Scientist: The target is 4-hydroxybenzoyl-CoA thioesterase from Alphaproteobacteria, and the design is an 83-residue minibinder.

Target sequence: MFSNSTSVAIQFGDCDPAGIVYYPNYFRMFDNATAALLSAAFGMNKRLWLEHYRIAGIPMVDTRAKFFIPSQFGDVIDIRSDVVELGRSSFSVRHQVLRGSDLAIEAHEKRVWAKHDSSGTIRSTPLPDDVRTRLTG

Starting binder: SEEEARRILRLYFEVQGLKDELHEYMARAYAVVNKLREAGLSSEEVEEAYRRIVKRYYEILNILLDIQGILWSRYMALLGFGD

In silico complex, binder last:
């Protein structure tokens, strides 16, 4: 299955007054990491693959995370993202936040491939065969 | 049902409120420890107590995130998203 890695330098604005990353900012980082994973798999940036595949988006239908080690301003973290499951209209991504060799966070998300129907309502739709092939790796 | 979806979403935001409160308590604990460090009044006992507070904070946060994830998954299923 396809995988990608990104490095993130923790900014002052990512942190609360306590000096550690305010946990919701990790979910923003994971959303960016999923976009980067798909962009690497598809060979184009998010704006372009949204246009190319003519989709409304990839809404989150399931998410969970476990936090083990805090990060703070000045840290550089690595996010490893793996496609771990493909459904009919869905795909699942695992994110692992690494601080050196230590696992700081493990997150799982399930997203659906979604288009606008003729009425403008957002509906899940099967993964295109090309997408399935590229996410398989 | 529409009523079930509304109840699930209400519970989702109640858990969100608990996470926000939990984070506020963690920020206060850190602020106290930091003041002690800056004053030269920290000790191994203070630092160990702080480490235990951080560990407990993450343990509780992880449980609340699991609950919220289950609620969100059910909510999205009621809206018709999925395979």
């Amino acid at each position: 299955m396809f995988s990608n890695s990104t490095s993130v330098a923790i900014q002052f604005g990512d942190c609360d007054p306590a000096g550690i990353v305010y946990y919701p900012n990790y979910f923003r980082m994971f959303d960016n990491a999923t976009a980067a994973l798909l962009s690497a798999a598809f060979g184009m940036n998010k704006r372009l693959w949204l246009e190319h595949y003519r989709i409304a988006g990839i809404p989150m239908v399931d998410t969970r995370a476990k936090f083990f080690i805090p990060s703070q301003f000045g840290d550089v973290i690595d996010i490893r993202s793996d496609v771990v499951e493909l459904g009919r209209s869905s795909f699942s991504v695992r994110h692992q936040v690494l601080r050196g060799s230590d696992l700081a966070i493990e997150a799982h998300e399930k997203r659906v491939w979604a288009k606008h129907d003729s009425s403008g309502t957002i509906r899940s739709t099967p993964l295109p065969d090309d997408v399935r092939t590229r996410l398989t790796g | 049902s529409e009523e079930e979806a509304r109840r699930i979403l209400r519970l989702y935001f109640e858990v969100q409120g608990l996470k926000d409160e939990l984070h506020e308590y963690m920020a206060r604990a850190y602020a106290v420890v930091n003041k002690l460090r800056e004053a030269g009044l920290s000790s191994e006992e203070v630092e160990e107590a702080y480490r235990r507070i951080v560990k407990r904070y993450y343990e509780i946060l992880n449980i609340l995130l699991d609950i919220q994830g289950i609620l969100w998954s059910r909510y999205m299923a009621l809206l018709g998203f999925g395979d």

Where do they meet?

Colleague: The binder's first helix lies against target D16, A18, Y22 and Y23. Its second follows the target from M60 to P70, and its tail reaches target G87 to S90. All structures and binding effects here are computed predictions rather than measurements.

Scientist: In the model, do W72->M and G82->V tighten or loosen the complex?

Colleague: They loosen it. Binder W72 originally hydrogen-bonds to the target's M60 backbone and rests on V61, while the backbone of binder G82 bonds to target S124. Methionine lacks tryptophan's ring donor, but the variant cannot be placed reliably, and either replacement could be responsible.

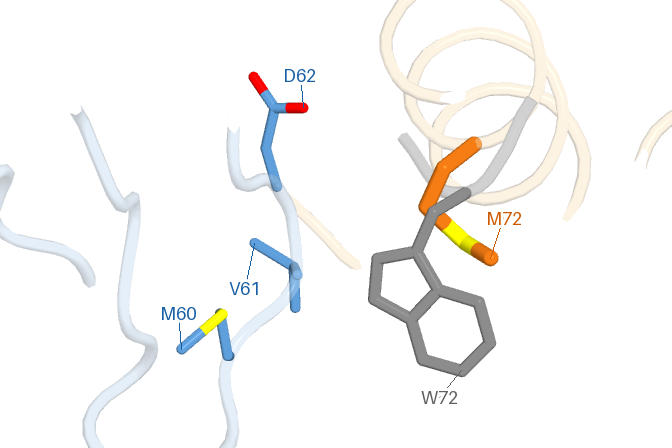
W72->M beside target M60, V61 and D62, with the old side chain gray, the new one orange and target residues blue. Throughout, dashed lines are the polar contacts of just the one model drawn; the text goes by what most predictions agree on, which may be fewer bonds.

Scientist: Can K19->V be regarded as beneficial for engaging the target?

Colleague: No, it is predicted to be inconsequential. Lysine and valine at this first-helix position both lean on target Y23, apparently serving about equally well. The starting design stays.

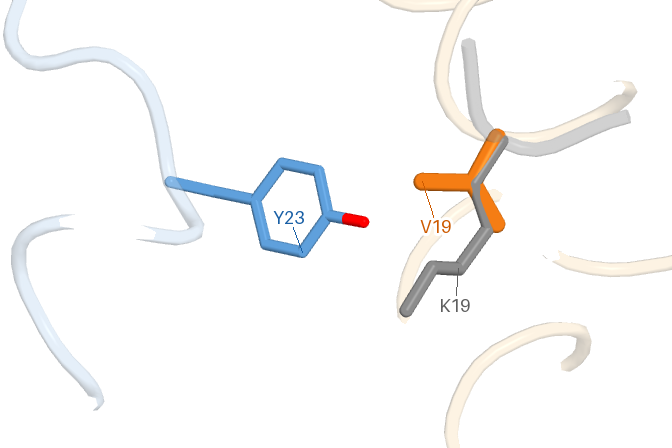
K19->V beside target Y23.

Scientist: Does L9->K reduce the binder's affinity?

Colleague: No, it raises predicted affinity, giving the best design so far. Neither residue holds a steady target contact from this spot in the first helix. Elsewhere, binder K19 takes over from Q16 in hydrogen-bonding to target Y23, binder Y30 meets target P17, and binder Y50 bonds to the target's A18 backbone. The benefit therefore seems indirect.

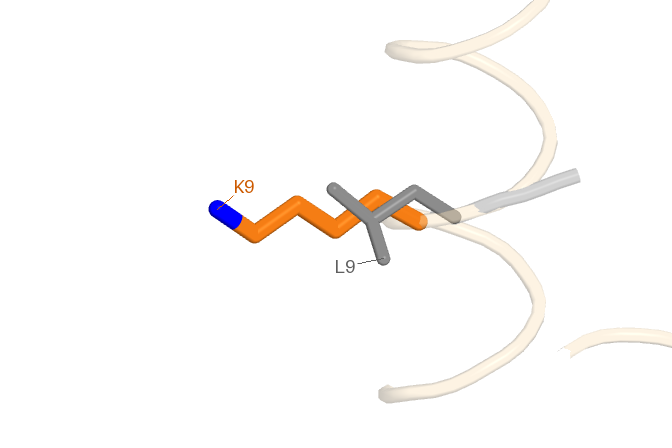
L9->K, with no target residue close enough to draw.

Scientist: Up, down or flat: how do H23->F and M26->K affect binding?

Colleague: Up, in the prediction, and both carry forward. In the first helix, M26 only grazed target A18, whereas K26 forms a salt bridge with target D16. Binder F23 still lies against target D16 and Y22 but loses histidine's hydrogen bond to D16. The charge pair plausibly outweighs that loss, though this step does not separate the replacements.

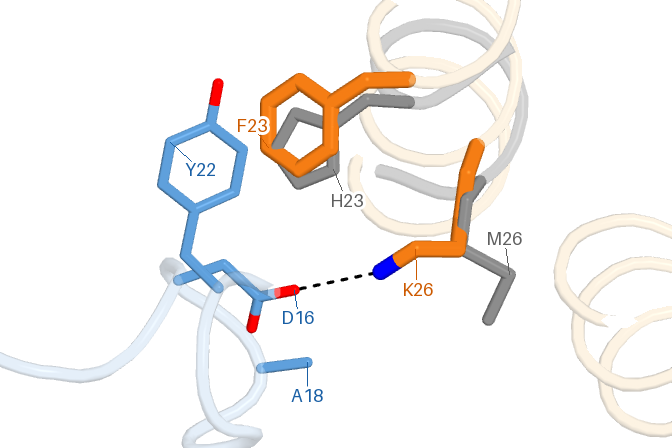
H23->F and M26->K beside target D16, A18 and Y22.

Scientist: Does F23->N tighten or loosen the modelled complex?

Colleague: It loosens it. Phenylalanine covered target D16 and Y22, while asparagine just brushes Y22, and binder K19 loses its bond to target Y23. Asparagine may be too short for this gap.

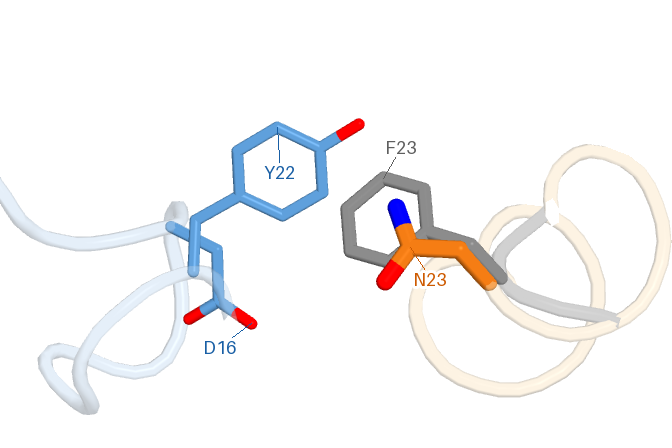
F23->N beside target D16 and Y22.

Scientist: Is G82->Y beneficial for engagement?

Colleague: No, it is predicted to be strongly detrimental. The tail glycine sat lightly against target S89, V112 and S124. Tyrosine reaches target V61, but neighbouring binder D83 loses its hold on target G87 and R88, suggesting that the bulky ring displaces the tail.

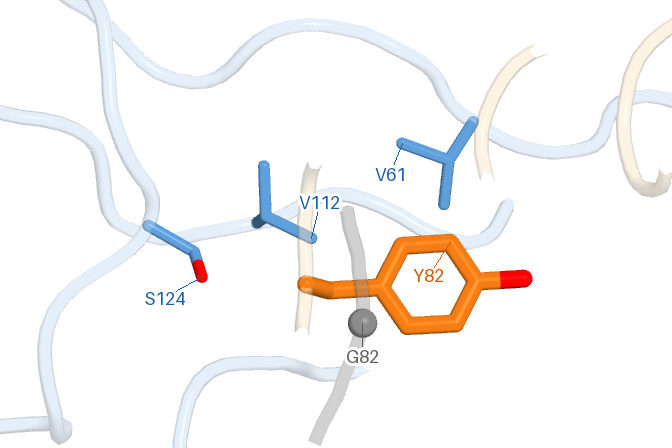
G82->Y with target V61, V112 and S124.

Scientist: Do Q16->H and D83->N reduce affinity?

Colleague: Yes, predicted affinity falls. Binder position 16 gives up only a faint contact with target Y23. At the tail's tip, D83 hydrogen-bonded to the target backbone at R88, S89 and S90 and to the S90 side chain, whereas N83 makes no lasting contact. That loop probably favors a negative charge, although the paired replacements leave this uncertain.

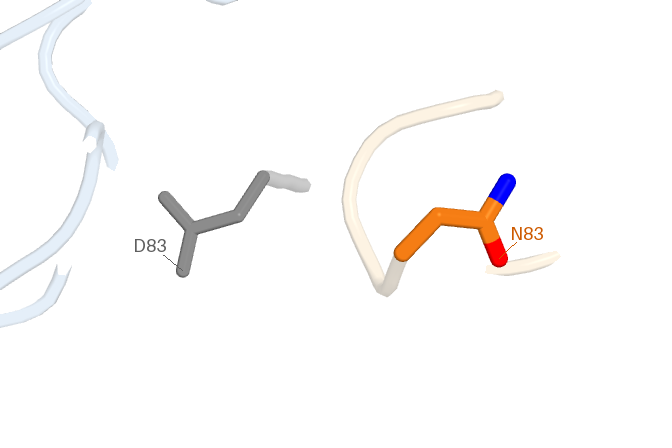
D83->N, with the old binder laid onto the new pose and no target residue close enough to draw.

Scientist: Up, down or flat for W72->V?

Colleague: Predicted binding goes far down. No dependable pose emerges, and this time the second-helix tryptophan alone has changed. Valine cannot supply its side-chain hydrogen bond to the target's M60 backbone and offers less surface to V61, which likely explains the loss.

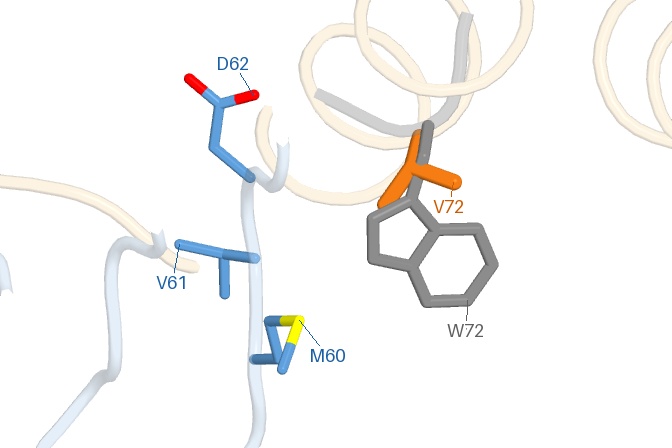
W72->V beside target M60, V61 and D62.

Scientist: Does K19->V tighten or loosen the complex when made on the best design so far?

Colleague: It tightens the modelled complex and is kept. Lysine's hydrogen bond to target Y23 gives way to nonpolar contact with that residue. Binder L65 now meets target Y23 too, and binder Y58 gains target F68 and I69. The same replacement was neutral earlier, so its value appears to depend on the surrounding sequence.

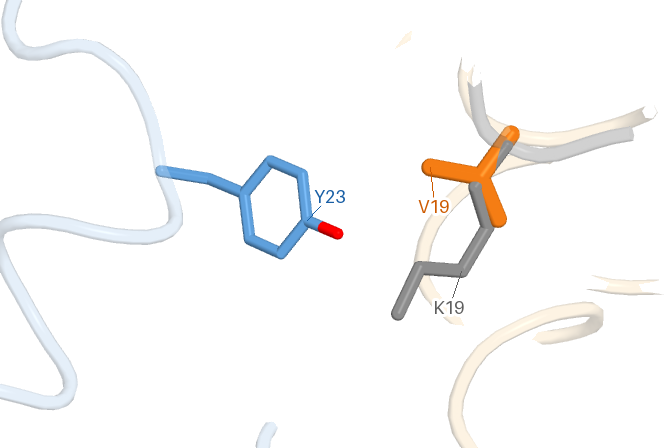
K19->V beside target Y23.

Scientist: Can A27->L be considered beneficial?

Colleague: No, the model finds it inconsequential, and it is set aside. Leucine extends from the first helix to target P17, where alanine had no stable contact, but that brings no clear gain.

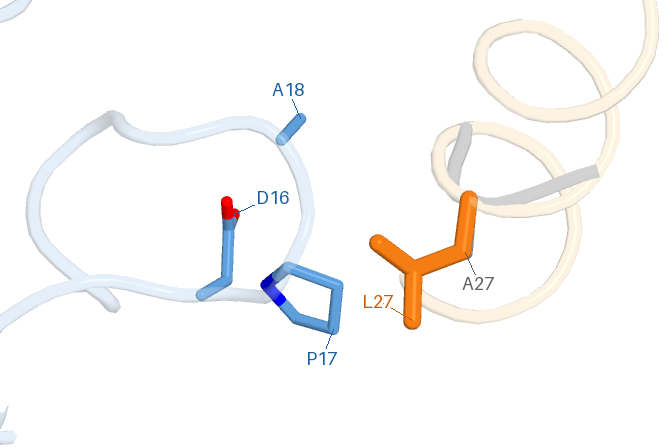
A27->L beside target D16, P17 and A18.

Scientist: Does Y25->F reduce affinity?

Colleague: No, expected affinity stays about the same, so tyrosine remains. Neither ring engages the target steadily from this first-helix position, so the hydroxyl probably matters little to binding.

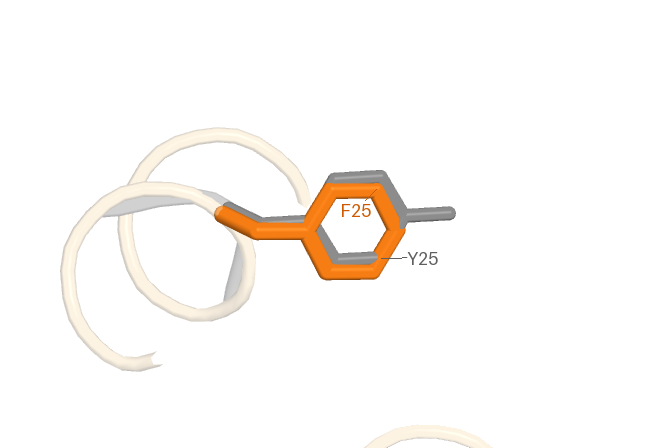
Y25->F, with no target residue close enough to draw.

Scientist: Up, down or flat for F23->Y with N62->D?

Colleague: Far down, by prediction. Binder residue 23 still touches target D16 and Y22, and binder residue 62, in the second helix, keeps target K66 and its bond to the F67 backbone. These contacts do not explain the drop. Elsewhere, binder Y58 loses target F68 and I69, and binder D83 loses a salt bridge to target K110.

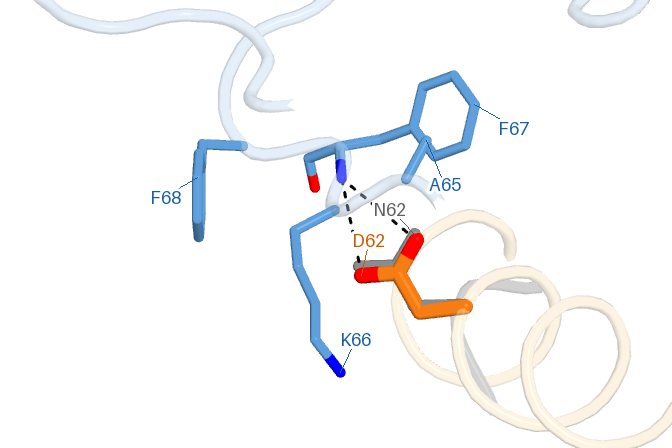
N62->D beside target A65, K66, F67 and F68.

Scientist: Does S42->A tighten or loosen the complex?

Colleague: Neither; modelled binding is essentially unchanged, and serine stays. The position lies in the loop between the binder's helices, where neither side chain has a regular target partner.

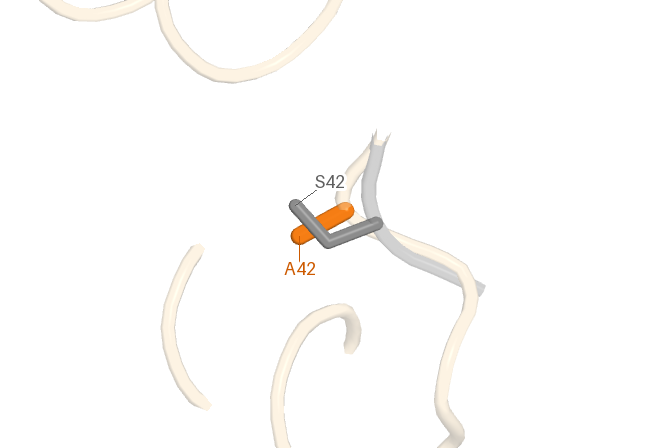
S42->A, with no target residue close enough to draw.

Scientist: Are F23->Y, Y50->R and L65->E beneficial together?

Colleague: No, they are predicted to be severely detrimental, leaving no trustworthy pose. Binder F23 lay against target D16 and Y22, binder Y50 skimmed target A18, and binder L65 nestled among target Y23, F27 and F67. Burying glutamate among those rings is probably costly, but the other replacements may contribute.

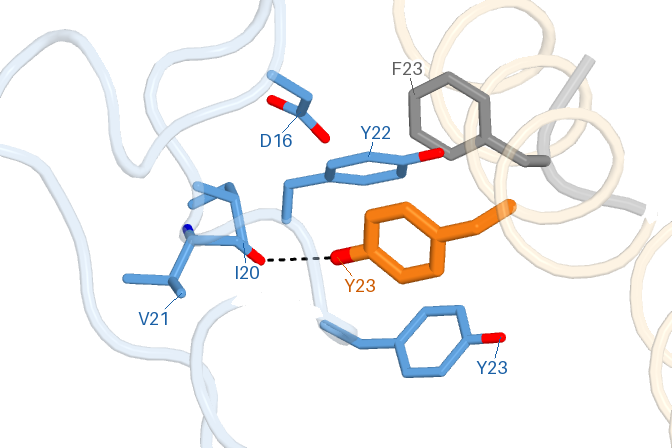
F23->Y beside target D16, I20, V21, Y22 and Y23.

Scientist: Do K26->R, L65->P and G80->A reduce affinity?

Colleague: Yes, computed affinity drops sharply, and the binder's placement becomes uncertain. Arginine retains the charge that paired with target D16, and the tail's G80 had only marginal contact with target S124. Proline is a likely culprit, since it removes leucine from the aromatic patch and tends to break helices, but this step does not isolate it.

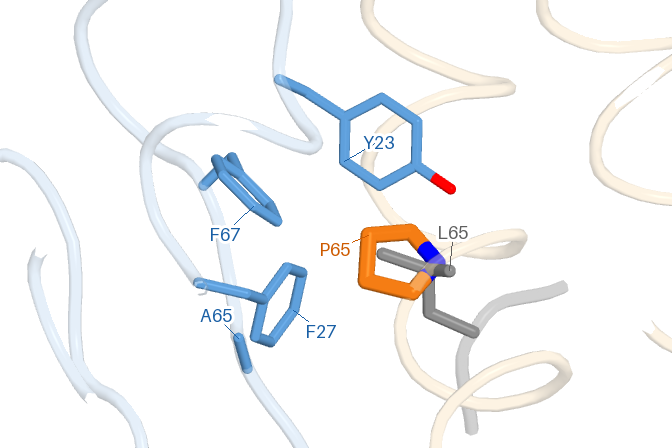
L65->P beside target Y23, F27, A65 and F67.

Scientist: Up, down or flat for F23->Q, A27->L and S43->D?

Colleague: Up, in the model, and all three join the best design so far. Glutamine, longer than asparagine, keeps contact with target Y22 and hydrogen-bonds to D16, which phenylalanine could not do. Binder L27 adds contact with target P17 and A18, and binder V54 picks up target I20 and P70. Position 43, in the second helix, has no steady partner before or after. A27->L alone was neutral, so the gain may come from the other replacements or from the combination.

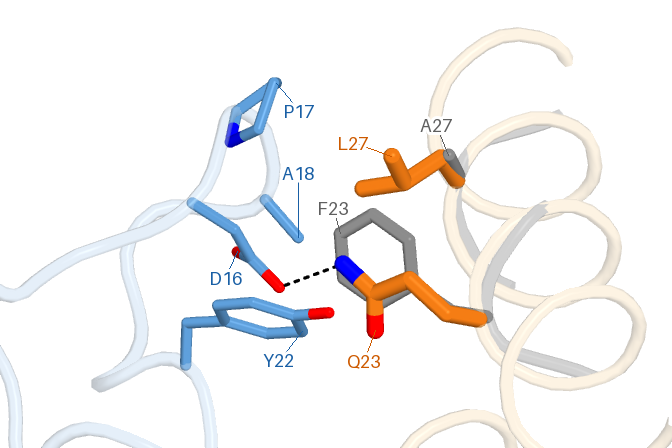
F23->Q and A27->L beside target D16, P17, A18 and Y22.

Scientist: Do Y58->F, L65->D and D83->E tighten or loosen the complex?

Colleague: They greatly loosen the modelled complex. Binder F58 preserves tyrosine's contacts with target F67 through P70. Binder D65, however, trades the aromatic patch for a hydrogen bond to the target's A65 backbone. Binder E83 loses aspartate's network and only grazes target S90 and K110, suggesting that length matters as well as charge. Either loss could drive the result.

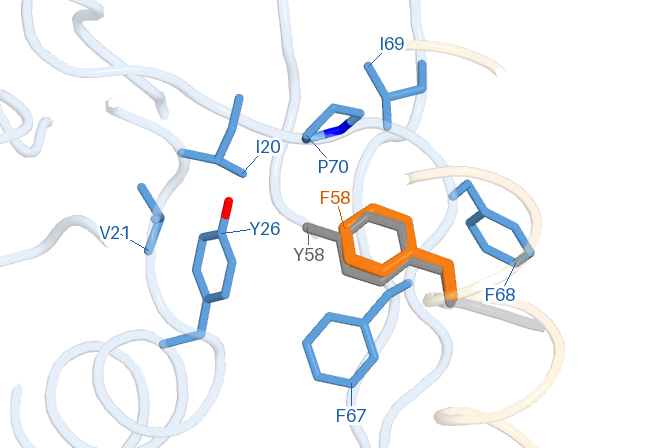
Y58->F beside target I20, V21, Y26 and F67 through P70.

Scientist: Which design is best overall?

Colleague: The one carrying L9->K, K19->V, H23->Q, M26->K, A27->L and S43->D. It is predicted to bind far better than the start, with a confidently modelled interface.

Final binder: SEEEARRIKRLYFEVQGLVDELQEYKLRAYAVVNKLREAGLSDEEVEEAYRRIVKRYYEILNILLDIQGILWSRYMALLGFGD

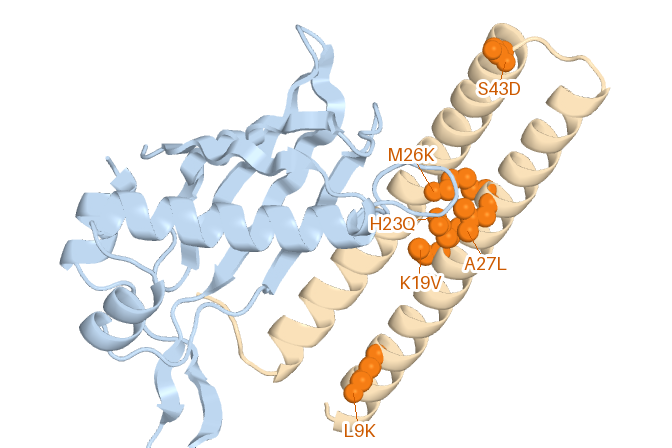
The whole final complex, with the target pale blue, the binder pale orange and side chains that differ from the start as orange spheres.

Scientist: What does this target want from a binder?

Colleague: The predictions favor a nonpolar centre, with binder V19, Y58, L61 and L65 covering the surface around target Y23, F27 and F67. Beside it, they favor lysine at binder position 26 and glutamine at 23 as partners for target D16, accompanied by leucine at 27. Along the target strand, binder N62 bonds to the backbone and binder D66 pairs with target K66. Farther on, the predictions favor tryptophan's large ring and hydrogen-bond donor at binder position 72, tiny glycine at 82 and short, acidic aspartate at 83.

The clearest things to avoid in the binder are valine at 72, tyrosine at 82 and asparagine at 23. Acids or proline at 65, tyrosine at 23 and replacements of D83 also look unfavorable, although those predictions come only from combined changes.